# Editing a minibinder against a FAS1-like dehydratase domain

The target was a FAS1-like dehydratase domain-containing protein from Actinomycetes.

Target sequence: MAARGAGGGRGVSGADWDQQLADLVGAVGTRLRERTDTVERRHLEDFLAAVDEVDPGSADDEVPPTYVACFLDEPPPLPEAWACGHGWLNGGDRFEHHHPVRVGDTLTSATRLVDVVGKEGRSGRMAILTFETDFVDAEGRTAVRHVGTRIRR

Starting binder: GRSAIKVIIPDDPEKPDIWGAITVDLDRSDEDYEYLLEYYADDDDDDDSIAELRLEILALARSAKSPEEAKEKIRDLLREVLGDASFHIQELNR

Structure prediction before any mutation:
Amino acid sequence: MAARGAGGGRGVSGADWDQQLADLVGAVGTRLRERTDTVERRHLEDFLAAVDEVDPGSADDEVPPTYVACFLDEPPPLPEAWACGHGWLNGGDRFEHHHPVRVGDTLTSATRLVDVVGKEGRSGRMAILTFETDFVDAEGRTAVRHVGTRIRR
Amino acid sequence: GRSAIKVIIPDDPEKPDIWGAITVDLDRSDEDYEYLLEYYADDDDDDDSIAELRLEILALARSAKSPEEAKEKIRDLLREVLGDASFHIQELNR
């Protein structure tokens, strides 16, 4: 059929995938977004009420591990121009806690794309993206570092 | 439904300030689960029992008939494997 125009579909050929992956790899190191959040007592209480198990023994106003996940972007803040494949699968999260975070604290966080790995497996092709978000307190210290893995295919 | 389970556990028993989270959508296709199982299996660490735990959590979530069943089975697994260590299980509705 001679009238096959440019298809704007989301199906991606092997060559298009290779180019999209190369563009995404080239974006490694880019800061993707910054936000500022304040820890509020009611928000902490809502979080605590929503979880089945909570860490033992913290100061009354200290947030439990992983509370800052409430301030992460989901899906990750990847610009459309750097999309590779489609959809998002969640490959997991890791949180490193360096300083206590308490009610009333203001955290500034910035998210970076820190790694991209393409692979072909038995399930098909994958682009494995690693995002790092540092939650910085008012003293300029990284209180929590988040590393998140998200998968496009 | 659009239910998800977030499981939050110590990532390394030797480093108590480091936590991991696994988020599993309960209505994902079998194909999507296979991608996740392959991803977690490929990150093999021979002496890292936490890596095996992630695979077991995915398997339990995949086979569960409801979010409540998934949470109950994952809790039982975590109590057996983690002993007295803390963990979180959170049901997300979206």

All structures and binding effects described here came from computation, and none was measured.

## Variant 1: A21P + E38K + F87S

In the starting binder, the first template, A21 made a backbone hydrogen bond with target D93, E38 hydrogen-bonded to target R122 and S123, and F87 rested on target E53. Owing to these edits, the complex was predicted to weaken greatly.

No reliable bound arrangement emerged. Proline lacks the amide hydrogen used in strand pairing, and lysine reverses the charge beside target R122. Either could have been disruptive.

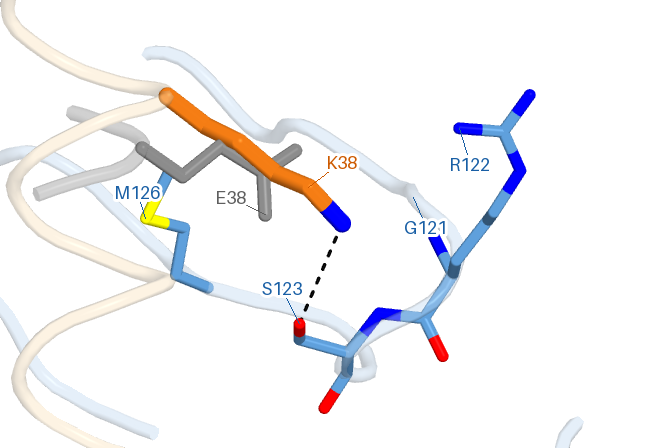
E38K is shown with target G121, R122, S123 and M126, with the old side chain gray, the new one orange and target residues blue. Dashes in these pictures mark polar contacts in a single prediction; the text counts only contacts that most of the models share.

## Variant 2: E34Q + Y35W + R79Q

The backbone of binder E34 hydrogen-bonded to target S123, Y35 lay against target L89, S123, G124, M126 and R153, and R79 grazed target E53. The binding prediction for this variant was far below the template's.

W35 covered much the same patch but lost tyrosine's hydrogen bond to the target S123 backbone. Q34 lost its bond too, and Q79 made no lasting contact. The bulkier ring may have unsettled the helix, though it was never tested alone.

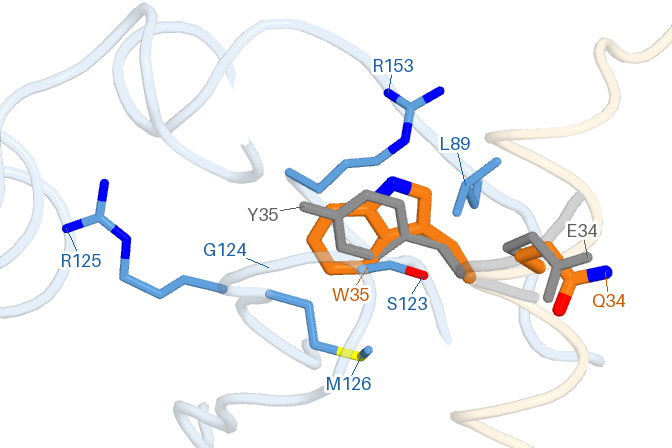
Y35W and E34Q are shown with target L89, S123, G124, R125, M126 and R153.

## Variant 3: K6L + D11M + L36F

Binder K6 brushed target A69, D11 formed a salt bridge with target R94, and L36 packed against target L89. If these edits were made, the model indicated, the binder would bind much worse.

L6 and M11 made no stable contacts. F36 met target N90 instead of L89, and binder R28 lost its hold on target W88 and L89. The aromatic ring possibly fitted poorly where leucine had sat.

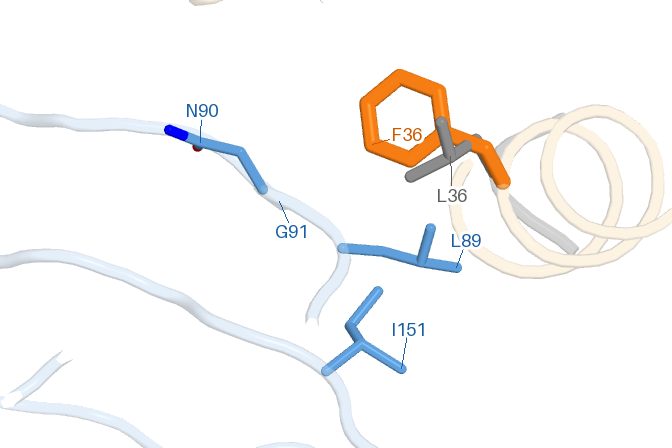
L36F is shown with target L89, N90, G91 and I151.

## Variant 4: L36Q + F87L

Binder L36 lay against target L89, and F87 against target E53. With these edits, the modelled complex seemed far more loosely bound.

L87 kept its contact, whereas Q36 traded nonpolar packing for a hydrogen bond to the target N90 backbone. Binder R28 again came away. Both replacements of L36 had thus left target L89, suggesting that leucine helped seat the helix, although neither edit was isolated.

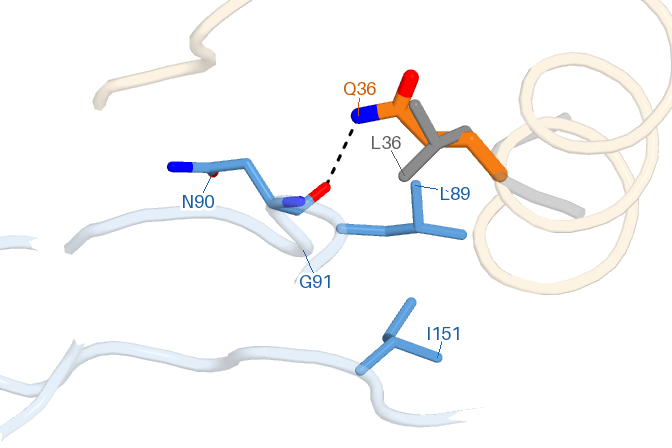
L36Q is shown with target L89, N90, G91 and I151.

## Variant 5: G20R + Y39H

Binder G20 lay at the fringe of target D93 and R94, while Y39 packed against target G91, I128, T149 and I151. These edits rendered the binder stickier toward the target in the prediction, and the variant became the template.

H39 retained all but target T149 and hydrogen-bonded to the target G91 backbone. R20 remained peripheral, and binder D11 lost its salt bridge. A smaller, polar ring may have suited this mix of exposed backbone and nonpolar side chains, but the credit could not be divided.

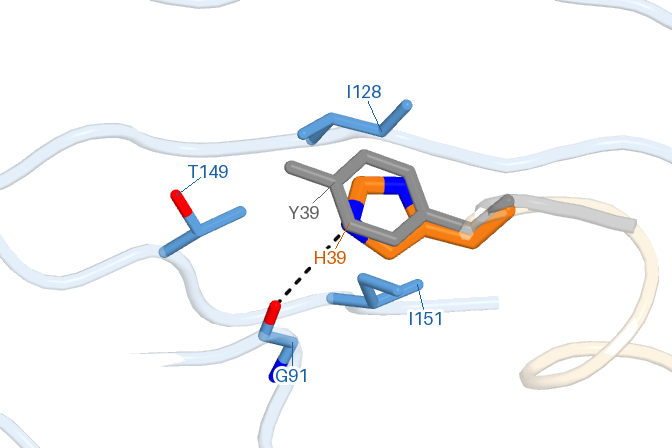
Y39H is shown with target G91, I128, T149 and I151.

## Variant 6: Y35A

Binder Y35 spanned target L89, S123, G124, M126 and R153. Despite its truncation to alanine, the complex was predicted to hold about as before, and the template was retained.

A35 touched only target R153, and binder H39 lost its hydrogen bond. Tyrosine's broad footprint was apparently dispensable: the extent of a contact need not reflect its contribution.

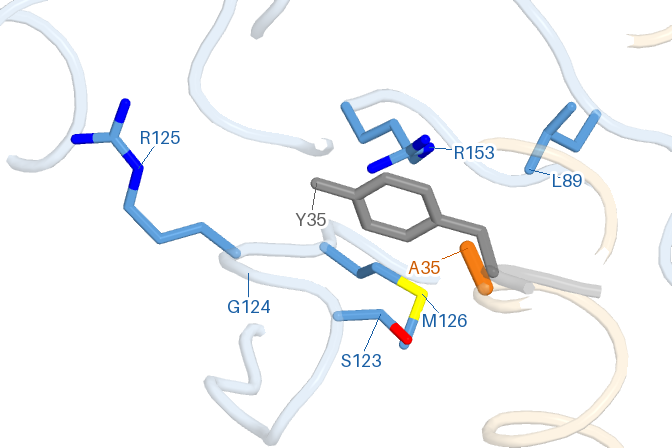
Y35A is shown with target L89, S123, G124, R125, M126 and R153.

## Variant 7: K6W + R20Y + Y35D

Binder K6 and R20 had only glancing contacts, with target A69 and with target D93 and R94 respectively, while Y35 reached from target L89 to M126. Predicted binding was weakened relative to the template.

W6 gained packing on target T66, A69 and F95, and Y20 on target R94. D35 formed a salt bridge with target R153 and hydrogen-bonded to target R122 and S123, previously partners of binder E38. The acid may have drawn the helix out of position, offsetting the added packing.

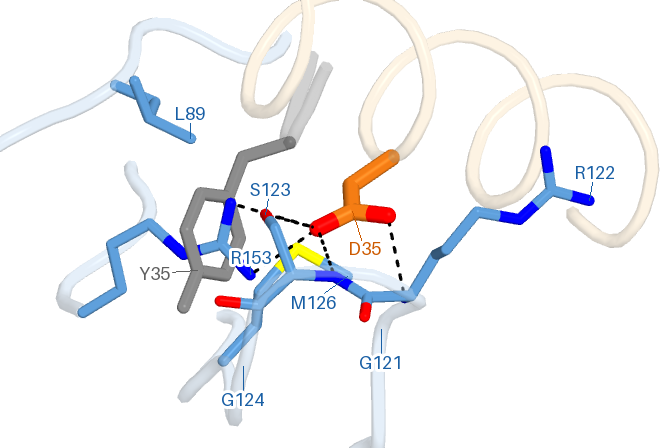
Y35D is shown with target L89, G121, R122, S123, G124, M126 and R153.

## Variant 8: I8T

Binder I8, on the first strand, packed against target T66. If threonine took its place, the binder was expected to bind better, and this edit was carried into the template.

T8 kept the same partner, while binder R20 settled against target R94 and binder H88 against target P65. Threonine preserves the branched shape that strands favor, and its smaller size may have let neighboring residues approach more closely.

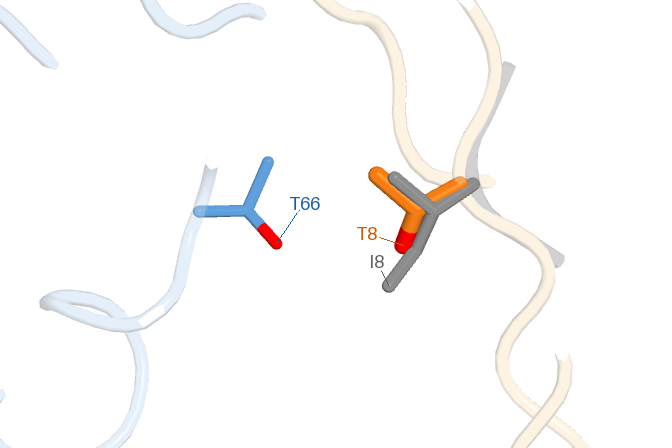
I8T is shown with target T66.

## Variant 9: Y35E + H39N + F87R

Binder Y35 covered its patch around target M126, H39 packed against target I128 and I151, and F87 against target E53. With these edits, the predicted complex seemed much more loosely bound.

E35, like D35, engaged target R122, S123 and R153. N39 left the isoleucines for target K119, binder L36 lost target L89, and R87 made only faint contact. The pattern again suggested a displaced helix, for which new salt bridges did not compensate.

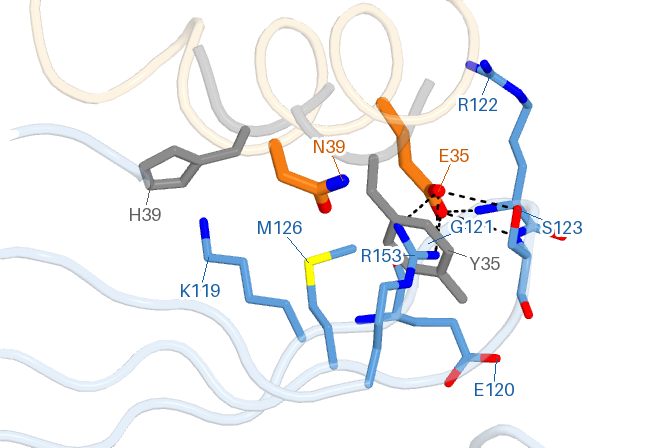
Y35E and H39N are shown with target K119, E120, G121, R122, S123, M126 and R153.

## Variant 10: R28M

Binder R28, in a loop, hydrogen-bonded to the target W88 backbone and touched target L89, but lay near the like charge of target R153. The edit left the binder about as sticky in the prediction, so the template stood.

M28 made no persistent contact. Relief of repulsion may have balanced the lost bond. Detachment of R28 was therefore probably not, by itself, what had hurt the earlier variants.

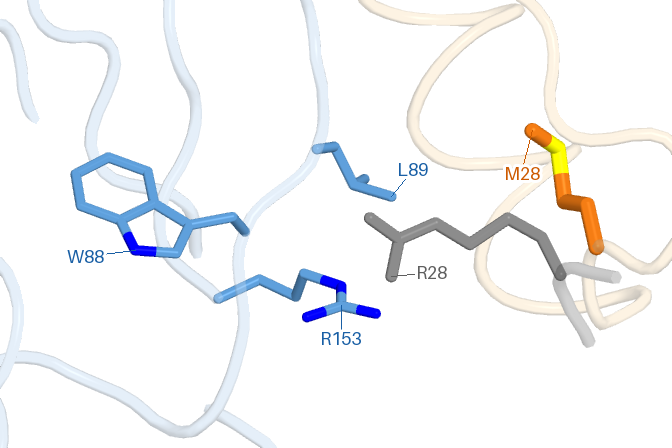
R28M is shown with target W88, L89 and R153.

## Variant 11: D11E + E34N + D47G

Binder D11 and D47 had no steady partners in this template, and the E34 backbone hydrogen-bonded to target S123. Owing to these edits, the complex was predicted to strengthen, and all three entered the template.

E11 restored the salt bridge to target R94, and binder I18 gained packing on target E96. N34 kept the backbone bond, while G47 stayed clear of the target. Glutamate's longer reach was a plausible cause, though no variant separated the edits.

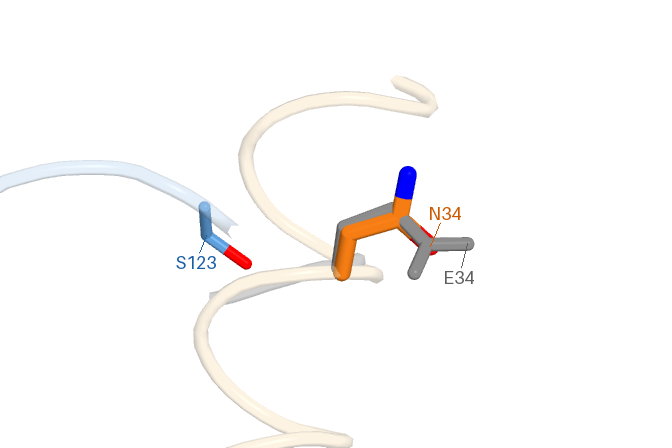
E34N is shown with target S123.

## Variant 12: Y35A + Q90R

Binder Y35 now hydrogen-bonded to the backbones of target S123 and R125, and Q90 packed against target V51. Predicted binding was essentially unchanged, and neither edit was kept.

A35 again touched only target R153, while R90 extended across target F47, A50 and V51. A loss and a gain might have cancelled, but the earlier alanine result suggested that both effects were small.

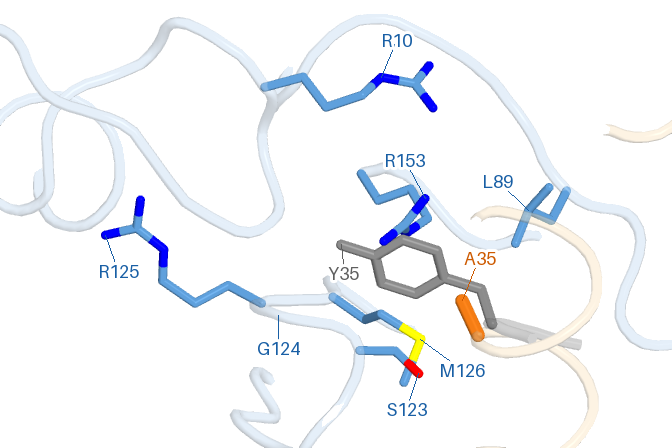
Y35A is shown with target R10, L89, S123, G124, R125, M126 and R153.

## Variant 13: E38D + A85M + F87K

Binder E38 packed against target G121, R122 and M126 and hydrogen-bonded to target R122 and S123. Binder A85 had no partner, and F87 skimmed target D52, E53 and V54. If these edits were made, binding was expected to be worse.

D38 and K87 formed salt bridges with target R122 and E53 respectively, and M85 remained free. However, D38 lost target M126 and the bond to the target S123 side chain, and binder N34 also released that serine. Aspartate was perhaps too short to hold this loop as glutamate had.

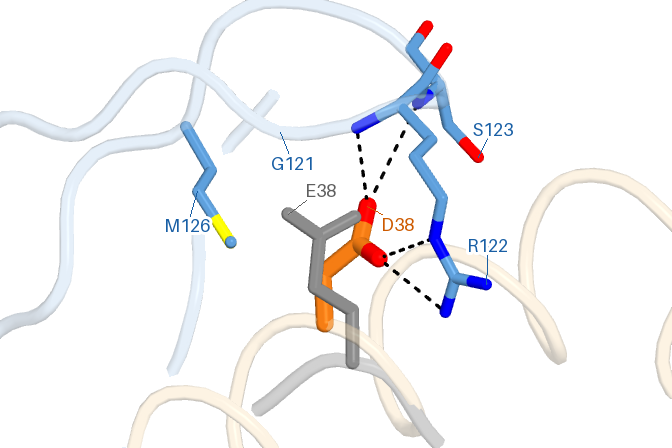
E38D is shown with target G121, R122, S123 and M126.

## Variant 14: D46E + Q90R

Binder D46 lay off the interface, and Q90 touched target V51. With these edits, the modelled complex seemed about as tightly bound, and the template stayed.

E46 found no partner. R90 again spread over target F47, A50 and V51, while binder H88 lost target V51. The extra packing apparently brought little net benefit, even with binder Y35 intact.

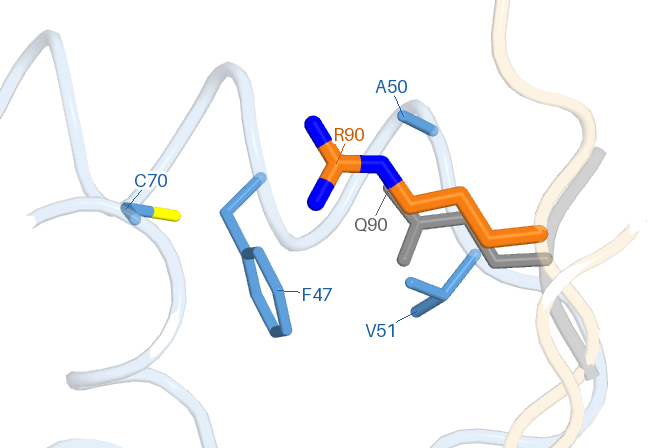
Q90R is shown with target F47, A50, V51 and C70.

## Variant 15: D27G + Y35A + S86P

Binder D27 had no stable contact, Y35 occupied its patch beside target M126, and S86 grazed target D55. These edits made the binder neither appreciably more nor less sticky in the prediction, and none was adopted.

G27 remained uninvolved, A35 retained only target R153, and P86 packed against target D55. Both loops seemed to tolerate these changes in backbone flexibility.

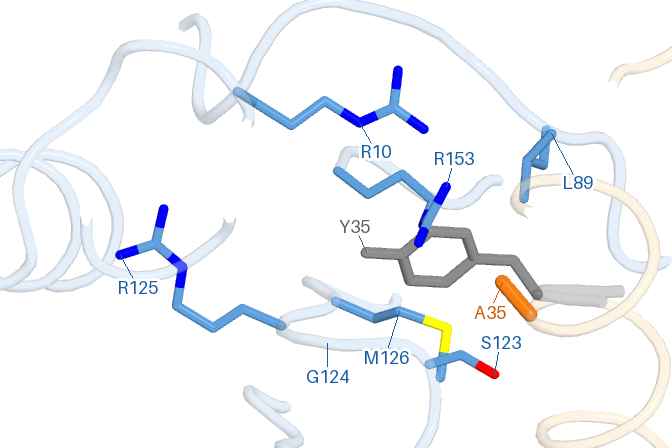
Y35A is shown with target R10, L89, S123, G124, R125, M126 and R153.

## Variant 16: Y35A

The edit was made alone on the current template, where binder Y35 bonded to the target S123 and R125 backbones. The complex was predicted to hold much as before, leaving the template in place.

Besides the ring's contacts, binder L36 lost target L89 and binder E38 lost target M126, so neither pairing was indispensable. New links from binder Y40 to target G91 and from binder R79 to target E53 may have compensated.

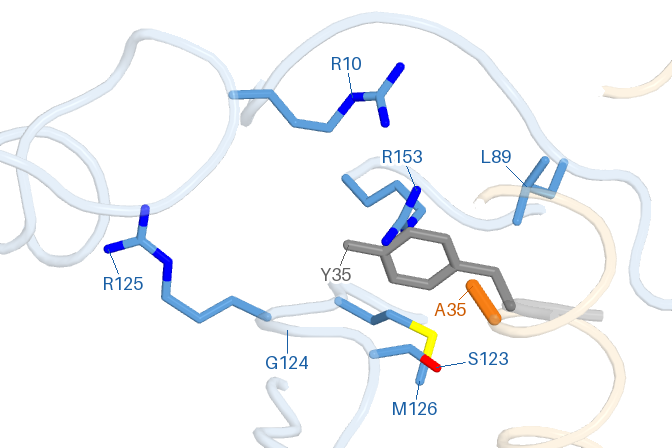
Y35A is shown with target R10, L89, S123, G124, R125, M126 and R153.

## Variant 17: A85Q

Binder A85 sat in a loop without a steady target contact. Computed binding was about level with the template, which was retained.

Q85 likewise reached no partner, probably explaining the tolerance. Added packing of binder D17 on target H97 and of binder H88 on target P65 made no evident difference.

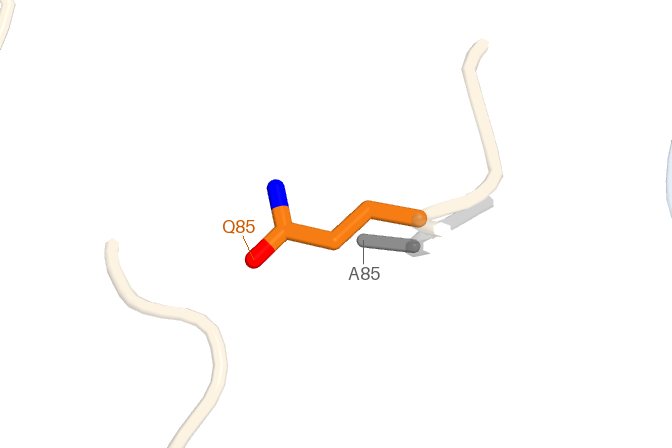
A85Q is shown, with no target residue near enough to be drawn.

## Variant 18: I18V + E31S + Y35L

Binder I18 packed against target R94 and E96, E31 brushed target R10, and Y35 lay across target L89, S123, G124, M126 and R153. If these edits were made, the binder was expected to bind about equally well, so none was carried forward.

V18 and L35 preserved their predecessors' packing partners, while S31 lost its marginal contact. Leucine could not make tyrosine's hydrogen bonds, again implying that they were optional.

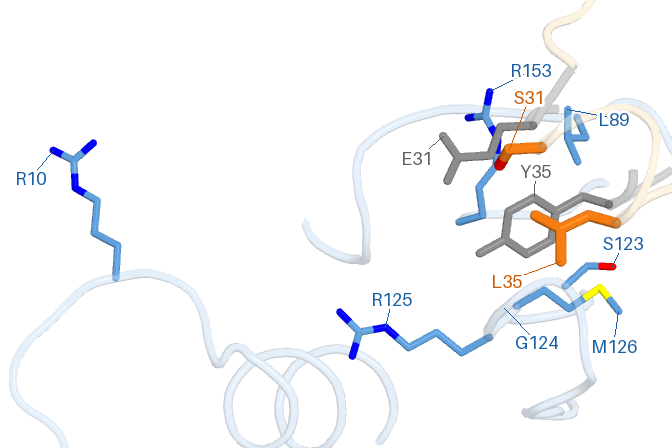
Y35L and E31S are shown with target R10, L89, S123, G124, R125, M126 and R153.

## The resulting design

Variant 11 was the best overall, carrying I8T + D11E + G20R + E34N + Y39H + D47G. It was predicted to bind far better than the starting binder, with a confidently modelled interface.

Final binder: GRSAIKVTIPEDPEKPDIWRAITVDLDRSDEDYNYLLEHYADDDDDGDSIAELRLEILALARSAKSPEEAKEKIRDLLREVLGDASFHIQELNR

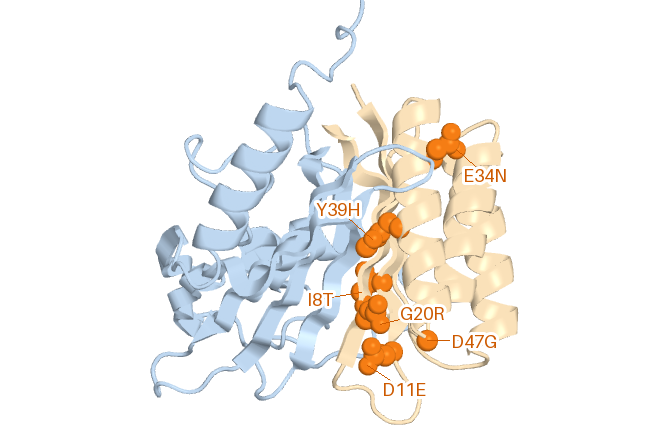
The whole final complex is shown with the target pale blue, the binder pale orange and side chains that differ from the start as orange spheres.

## What the target wants from a binder

The predictions favored designs that preserved backbone pairing: binder D17, W19 and A21 with target H97, F95 and D93, and binder I89 with target D52. Around this framework, binder W19 packed against target P65, T66 and H97, and threonine outperformed isoleucine at binder position 8, the only gain traced to a single edit. The best design paired binder acids E11, D32 and D42 with target R94, R153 and K119, and binder bases K71 and R75 with target D52.

Along the binder's first helix, the predictions favored leucine at 36 beside target L89, glutamate at 38 against target R122 and S123, and histidine at 39 on target I128 and I151. Binder position 35 accepted tyrosine, leucine or alanine, and positions 28, 85 and 90 also tolerated change.

The predictions disfavored variants with binder proline at 21, an acid or tryptophan at 35, asparagine at 39, or replacements of L36, E38 or F87, although all of these came with other edits. Keeping the strands paired and the helix seated appeared to matter more than adding salt bridges or packing.